Side-chain swaps in a nanobody against an Entamoeba TCTP domain-containing protein

The target is a TCTP domain-containing protein from Entamoeba.

Target sequence: MIVFADIFTDDEMFSDSFNPTVEGCMYVVKAKFVVKKEEDFGIACNADEDAEEGAAGEAGEANVEKVIDVVDNAHLVEQAFTKTEYMAHIKGYMKKMADYLQQNHPEKLDQFKVDATAFVKKVIGAFKDCSFYSGESCDTDNGMVAVAMYHDGVNPTFYFFKDGLKENKY

Starting nanobody, numbered sequentially along the chain: QVQLVESGGGLVQSGDSLRLSCTASGRSISDFIMGWYRQAPGKRRELVADILFGILTSYADSVKGRFTISRDNTKDTVYLQMNSLKPEDTAVYYCNADDFGTDEEYWGKGTQVTVSS

Structure prediction before any mutation:
Amino acid sequence: MIVFADIFTDDEMFSDSFNPTVEGCMYVVKAKFVVKKEEDFGIACNADEDAEEGAAGEAGEANVEKVIDVVDNAHLVEQAFTKTEYMAHIKGYMKKMADYLQQNHPEKLDQFKVDATAFVKKVIGAFKDCSFYSGESCDTDNGMVAVAMYHDGVNPTFYFFKDGLKENKY
Amino acid sequence: QVQLVESGGGLVQSGDSLRLSCTASGRSISDFIMGWYRQAPGKRRELVADILFGILTSYADSVKGRFTISRDNTKDTVYLQMNSLKPEDTAVYYCNADDFGTDEEYWGKGTQVTVSS
Repeated sequence: MIVFADIFTDDEMFSDSFNPTVEGCMYVVKAKFVVKKEEDFGIACNADEDAEEGAAGEAGEANVEKVIDVVDNAHLVEQAFTKTEYMAHIKGYMKKMADYLQQNHPEKLDQFKVDATAFVKKVIGAFKDCSFYSGESCDTDNGMVAVAMYHDGVNPTFYFFKDGLKENKY
Repeated sequence: QVQLVESGGGLVQSGDSLRLSCTASGRSISDFIMGWYRQAPGKRRELVADILFGILTSYADSVKGRFTISRDNTKDTVYLQMNSLKPEDTAVYYCNADDFGTDEEYWGKGTQVTVSS
């Protein structure tokens, strides 16, 4: 199993069990909503004790929590950005990435600049349709912010900067 | 509220170099994607190069390796260094500033570049 961790914060962002693909400078993860493991349905349902007998299905489903699989697995944290706040973040992150690549993988820098420009312009152009997620540490000053987009209107597709991740093998 | 002024165009021969400048006033260029577009007679305006945050650059395939976009934040100026010019590069070159925060675009009036064979 390979875990992809942020090179700057060490936050685990996703694992290869999510079958990432590559588009430009991005790993792409097609996420889905899943039923969270047994919560205290009894707490929510106990209050009514089936006084009206409608417990089957509806009460249980009303108390079922749905979460995004990659978010729940890596403990990703949704960030509420204005466009201005995202611009400030991504400006700093792109500078950190360019400096890192210049020092460690200079052969990748030119292609990264091209691909990252295209991706950032796409996010900005569709900003209100995007959701943003940090790693568990919530260190958006230093770490990557993943972008989620709903291409099919049902399940989000997550985008992670490939060159900002390191592989931890288990 | 943002004014863009291009300069540096002219008549040159094939193989020559030119450097275009675009100076912004009103706001810092750090708030924009800055870009160069060109329009030849009878053709649509096309992206030549752009630069985001002073570090993220892209280029049209027809100019890769010959043109370089750069900027100087202290002068609020973006540059297009054009090397190995070809007659096909003949066009009016426009500076563009794309404001992410407001979805507004600003355009310069353009500067003519003519490359003779």

All structures and binding changes here are computed predictions, not measurements.

1. Q: Binder S28, in CDR1, makes no lasting contact with the target. How does S28D compare with the starting design? A: Predicted binding is improved, and this mutant becomes the current lead. D28 has no stable partner on the target either, so the contacts do not explain the gain.

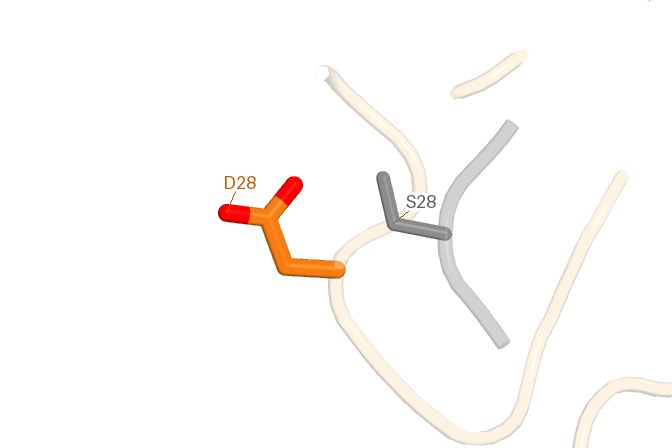
S28D is shown with the old side chain gray and the new one orange; target residues, blue in close-ups, are too distant to be drawn here. Dashes in these pictures mark polar contacts in a single prediction; a bond that most other predictions lack is treated as absent in the text.

2. Q: In CDR2, binder L56 rests against target M94, A116, T117 and V120. What does L56T do? A: The mutant ranks far worse than the current lead, and L56 stays. No reliable bound arrangement emerges. Threonine is shorter and more polar than leucine, and probably cannot cover this largely nonpolar helical patch.

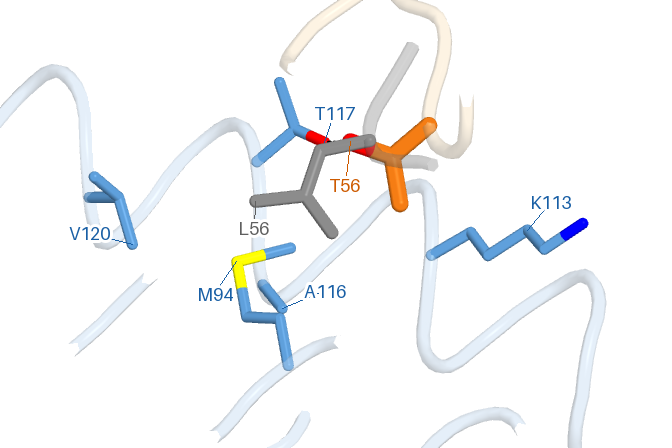
L56T is shown beside target M94, K113, A116, T117 and V120.

3. Q: Binder D103, in CDR3, only grazes target K83. What follows when D103G removes its side chain? A: The swap is predicted to diminish binding and is dropped. G103 has no persistent target contact, and binder F100 loses its packing against target M87. Glycine may loosen the loop, and losing a negative charge near the lysine may also cost something.

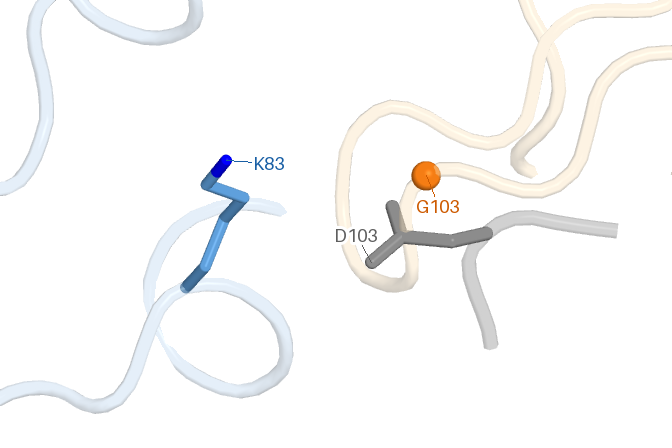
D103G is shown with target K83.

4. Q: Binder S58, in CDR2, hydrogen-bonds to target K121. How does S58D fare? A: It is inferior to the current lead by the score, so serine remains. The model cannot place the mutant with confidence. Although aspartate could in principle pair with lysine, its geometry or the cost of shedding water may suit this spot poorly.

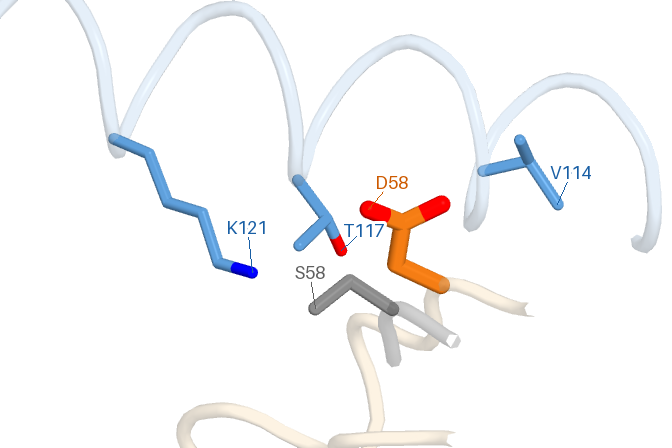
S58D is shown near target V114, T117 and K121.

5. Q: Binder D31, in CDR1, forms a salt bridge with target K91, while binder L56 covers the patch around target M94 and binder S58 bonds to target K121. What happens with D31M, L56Q and S58T together? A: Predicted binding is greatly reduced, and none of the swaps is kept. The complex is too uncertain for its contacts to be read. Removing a charge pair and putting a polar amide on a nonpolar patch are both plausible causes, but the effects cannot be separated.

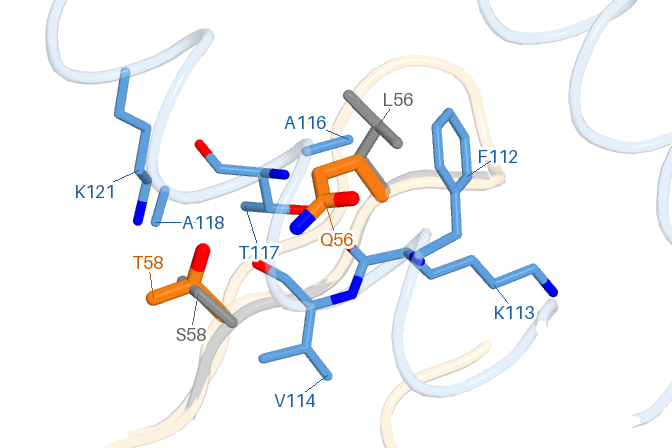
L56Q and S58T, laid onto the earlier design's pose, are shown with target residues including K113, V114, A116, T117 and K121.

6. Q: In CDR2, binder F53 nestles against target M87, I90 and K91, and binder T57 makes a backbone hydrogen bond to target T117. What is the effect of F53Y with T57S? A: The mutant is predicted to bind much more weakly, and the current lead stands. No convincing binding mode is found. Tyrosine's hydroxyl may be unwelcome in nonpolar surroundings, or serine may support the loop less well than threonine.

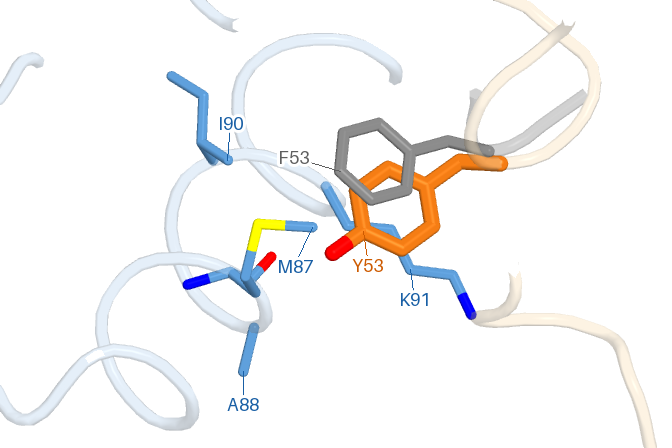
F53Y, overlaid on the earlier design's pose, is shown with target M87, A88, I90 and K91.

7. Q: Binder F53 and L56 supply CDR2 packing around target I90 and A116, respectively. How does the pair F53D and L56Y rank? A: It ranks far worse than the current lead and is discarded. Its position on the target is unresolved. Aspartate replaces a hydrophobic ring with a small charged group, and tyrosine may be too bulky for the leucine's space; either could be responsible.

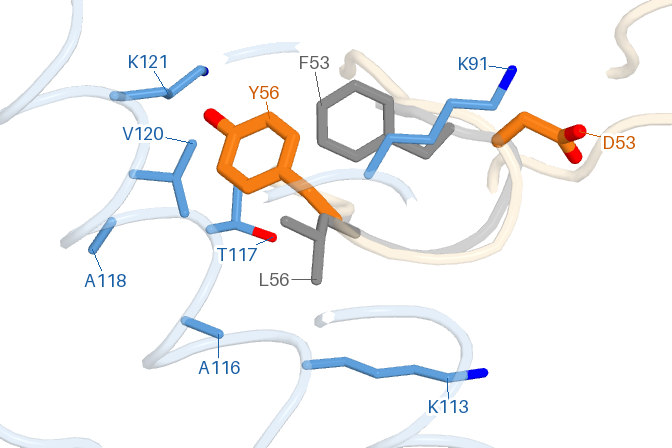
L56Y and F53D, placed on the earlier design's pose, are shown with target residues including K91, K113, A116, T117 and V120.

8. Q: Binder L56 lies against target M94, A116, T117 and V120, and binder S58 bonds to target K121. What comes of L56H with S58R? A: The pair is predicted to diminish binding sharply, so neither is carried forward. The model offers no trustworthy pose. Every mutant so far that replaces L56 with something more polar has fared badly, which casts suspicion on histidine, though arginine is not tested alone.

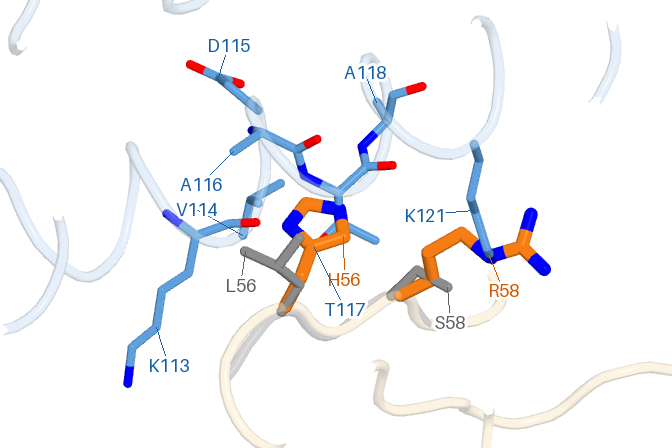
L56H and S58R, superimposed on the earlier design's pose, are shown with target residues including K113, V114, D115, T117 and K121.

9. Q: Binder S30, in CDR1, just brushes target K91, and binder G101, in CDR3, has only marginal contact with target T84. What do S30D and G101M do? A: Together they are predicted to boost binding, and both join S28D in the current lead. D30 forms a salt bridge with target K91 as binder D31 loses its own, and M101 packs against target K83 and T84. Because the salt bridge merely changes hands, the added methionine surface is an appealing explanation, but neither swap is isolated.

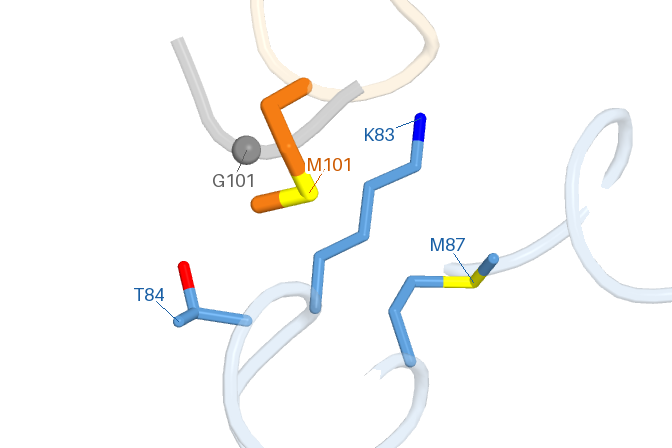
G101M is shown with target K83, T84 and M87.

10. Q: Binder F32, in CDR1, has no regular target contact, and binder S58 now only skims target T117 and K121. Binder F100, in CDR3, leans on target M87 and makes a backbone hydrogen bond to target K83. How do F32M, S58K and F100I fare together? A: This mutant is far superior by the score and becomes the current lead with all three swaps. M32 still has no stable partner, K58 lies against target V114, and I100 meets target M87, K121 and I124. Elsewhere, binder D31 gains packing with target M87, and binder L52 with target T117 and V120. The binder gives up the D50 salt bridge to target K121, the L56 contact with target V120 and the T57 backbone bond to target T117. The interface seems to settle into a better-packed arrangement, for which no single swap can take credit.

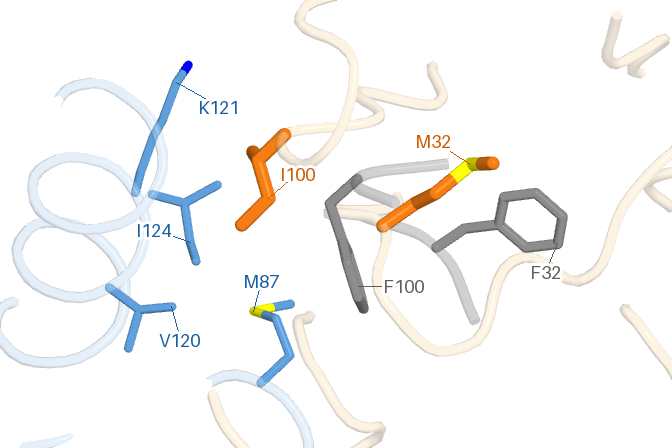
F100I and F32M are shown with target M87, V120, K121 and I124.

11. Q: Binder L52, in CDR2, touches target T117 and V120, and binder F53 sits among target M87, I90, K91 and M94. Binder M101 contacts target K83, M87 and I124, with a backbone hydrogen bond to that lysine. What results from L52H, F53L and M101Q? A: Much weaker binding is predicted, and the current lead is retained. H52 packs against and hydrogen-bonds to target T117 but misses V120, L53 no longer reaches target I90, and Q101 holds only target I124. Nearby contacts shift too, with binder D30 trading its salt bridge to target K91 for a backbone hydrogen bond. The new polar bonds apparently cannot repay the lost packing and charge pairing.

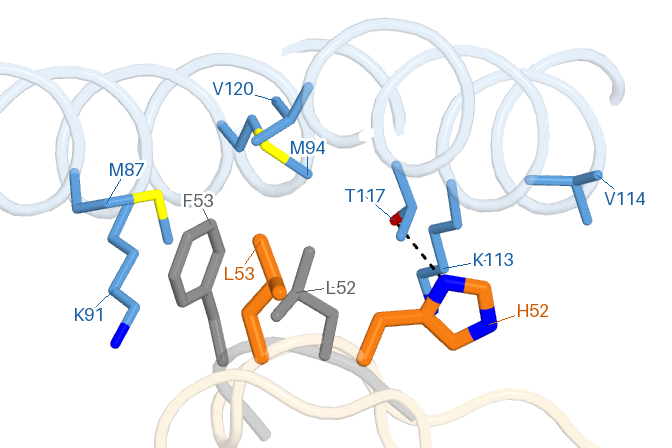
F53L and L52H are shown with target residues including M87, K91, M94, T117 and V120.

12. Q: In CDR3, binder D98 forms a salt bridge with target K121, while binder D103 and E105 have no sustained target contact. What do D98E, D103G and E105N change? A: Predicted binding is essentially unchanged, and the swaps are not adopted. E98 preserves the salt bridge, and G103 and N105 remain unengaged, suggesting that either acid can serve at position 98. D103G was costly in mutant 3; it may be tolerated here because D103 no longer touches target K83, although the accompanying swaps could mask a loss.

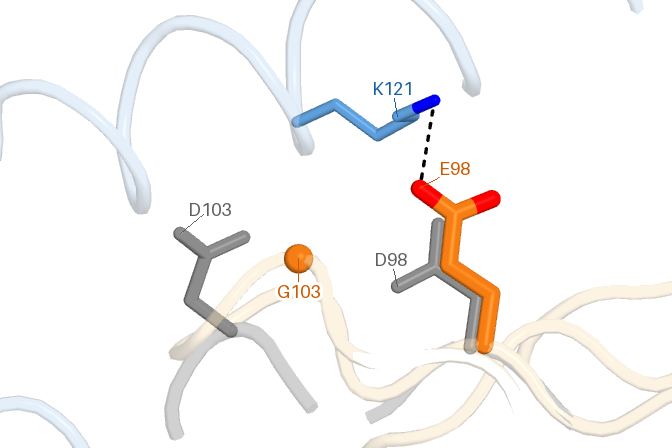
D98E and D103G are shown with target K121.

13. Q: The ring of binder F53 contacts target M87, I90, K91 and M94. How does F53S alone compare with the current lead? A: It ranks far worse, so phenylalanine stays. S53 keeps only the contact with target K91, and a regained salt bridge from binder D31 to that lysine does not rescue the mutant. This single swap isolates the importance of F53, most likely as a large nonpolar group filling space that serine leaves empty.

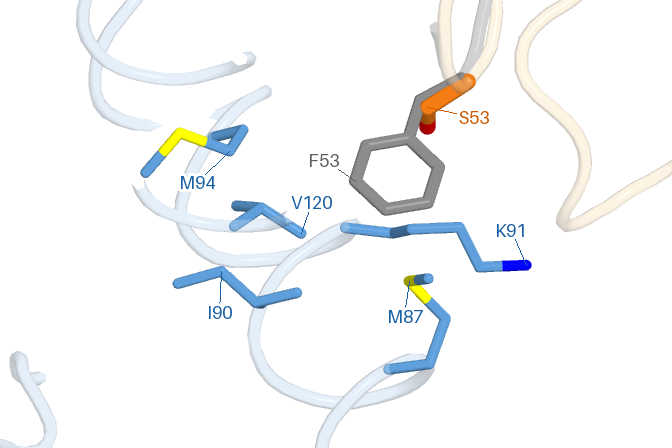
F53S is shown with target M87, I90, K91, M94 and V120.

14. Q: Binder D98 pairs its charge with target K121. What is predicted for D98Y? A: Predicted binding is reduced, and the current lead keeps D98. Y98 packs against the lysine without a salt bridge, and binder I100 loses its contact with the same residue. Taken with the tolerance of glutamate in mutant 12, this suggests that negative charge is worth more here than bulk.

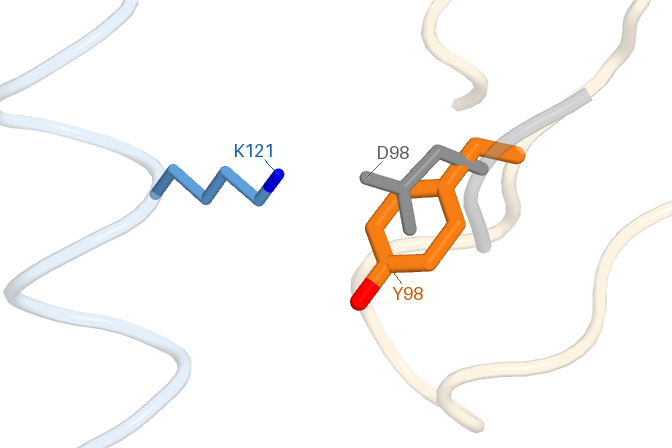
D98Y is shown next to target K121.

15. Q: Binder L52 rests on target T117 and V120, binder F53 on the patch around target I90, and binder M101 on target K83, M87 and I124. Where do L52D, F53M and M101G leave the design? A: The mutant is far inferior by the score and is set aside. No dependable complex is modelled. A charge beside valine, the loss of a rigid ring and the removal of a packing side chain could each contribute.

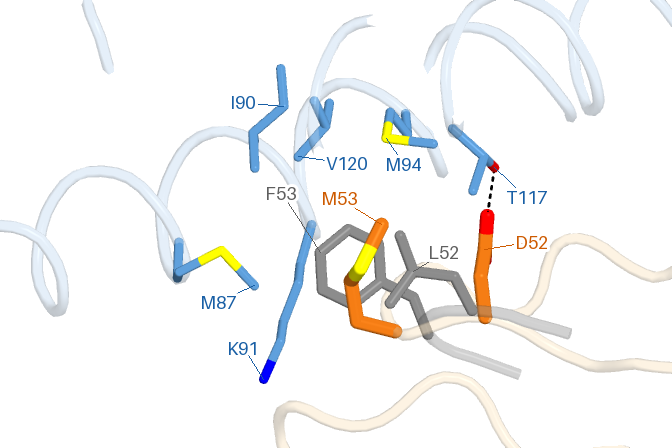
F53M and L52D are shown with target M87, I90, K91, M94, T117 and V120.

The best design overall is mutant 10, which carries S28D, S30D, F32M, S58K, F100I and G101M. It ranks far better than the start, and its interface is predicted with confidence.

Final sequence: QVQLVESGGGLVQSGDSLRLSCTASGRDIDDMIMGWYRQAPGKRRELVADILFGILTKYADSVKGRFTISRDNTKDTVYLQMNSLKPEDTAVYYCNADDIMTDEEYWGKGTQVTVSS

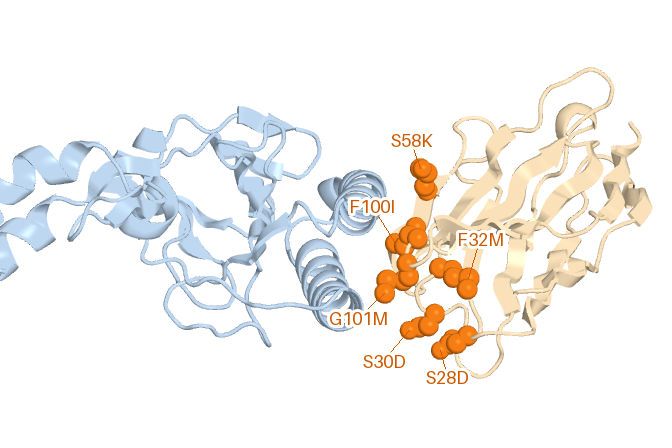
The whole final complex is shown with the target pale blue, the binder pale orange and the side chains that differ from the start as orange spheres.

On this helical face of the target, the predictions favor a hydrophobic center supplied by CDR2. The clearest preferences are phenylalanine at binder position 53, against target M87, I90, K91 and M94, and leucine at 56, against target M94, K113 and A116. Binder L52 extends the packing to target T117 and V120, while CDR3 residues I100 and M101 cover target M87 and I124. Support for these last three, and for binder K58 against target V114, comes only from combined swaps.

Around that center, the predictions favor well-placed acids facing the target's lysines: binder D30 for target K91, and aspartate, or probably glutamate, at binder position 98 for target K121. Binder D28 is also favored, without an evident contact.

The predictions argue against small or polar replacements at binder positions 53 and 56, and against trading the acid at 98 for a ring. Combinations that strip nonpolar side chains from 52 and 101 also rank poorly, though each changes F53 too. A nearby lysine is not sufficient reason to add an acid, as S58D shows: the favored design pairs charges while keeping its hydrophobic packing intact.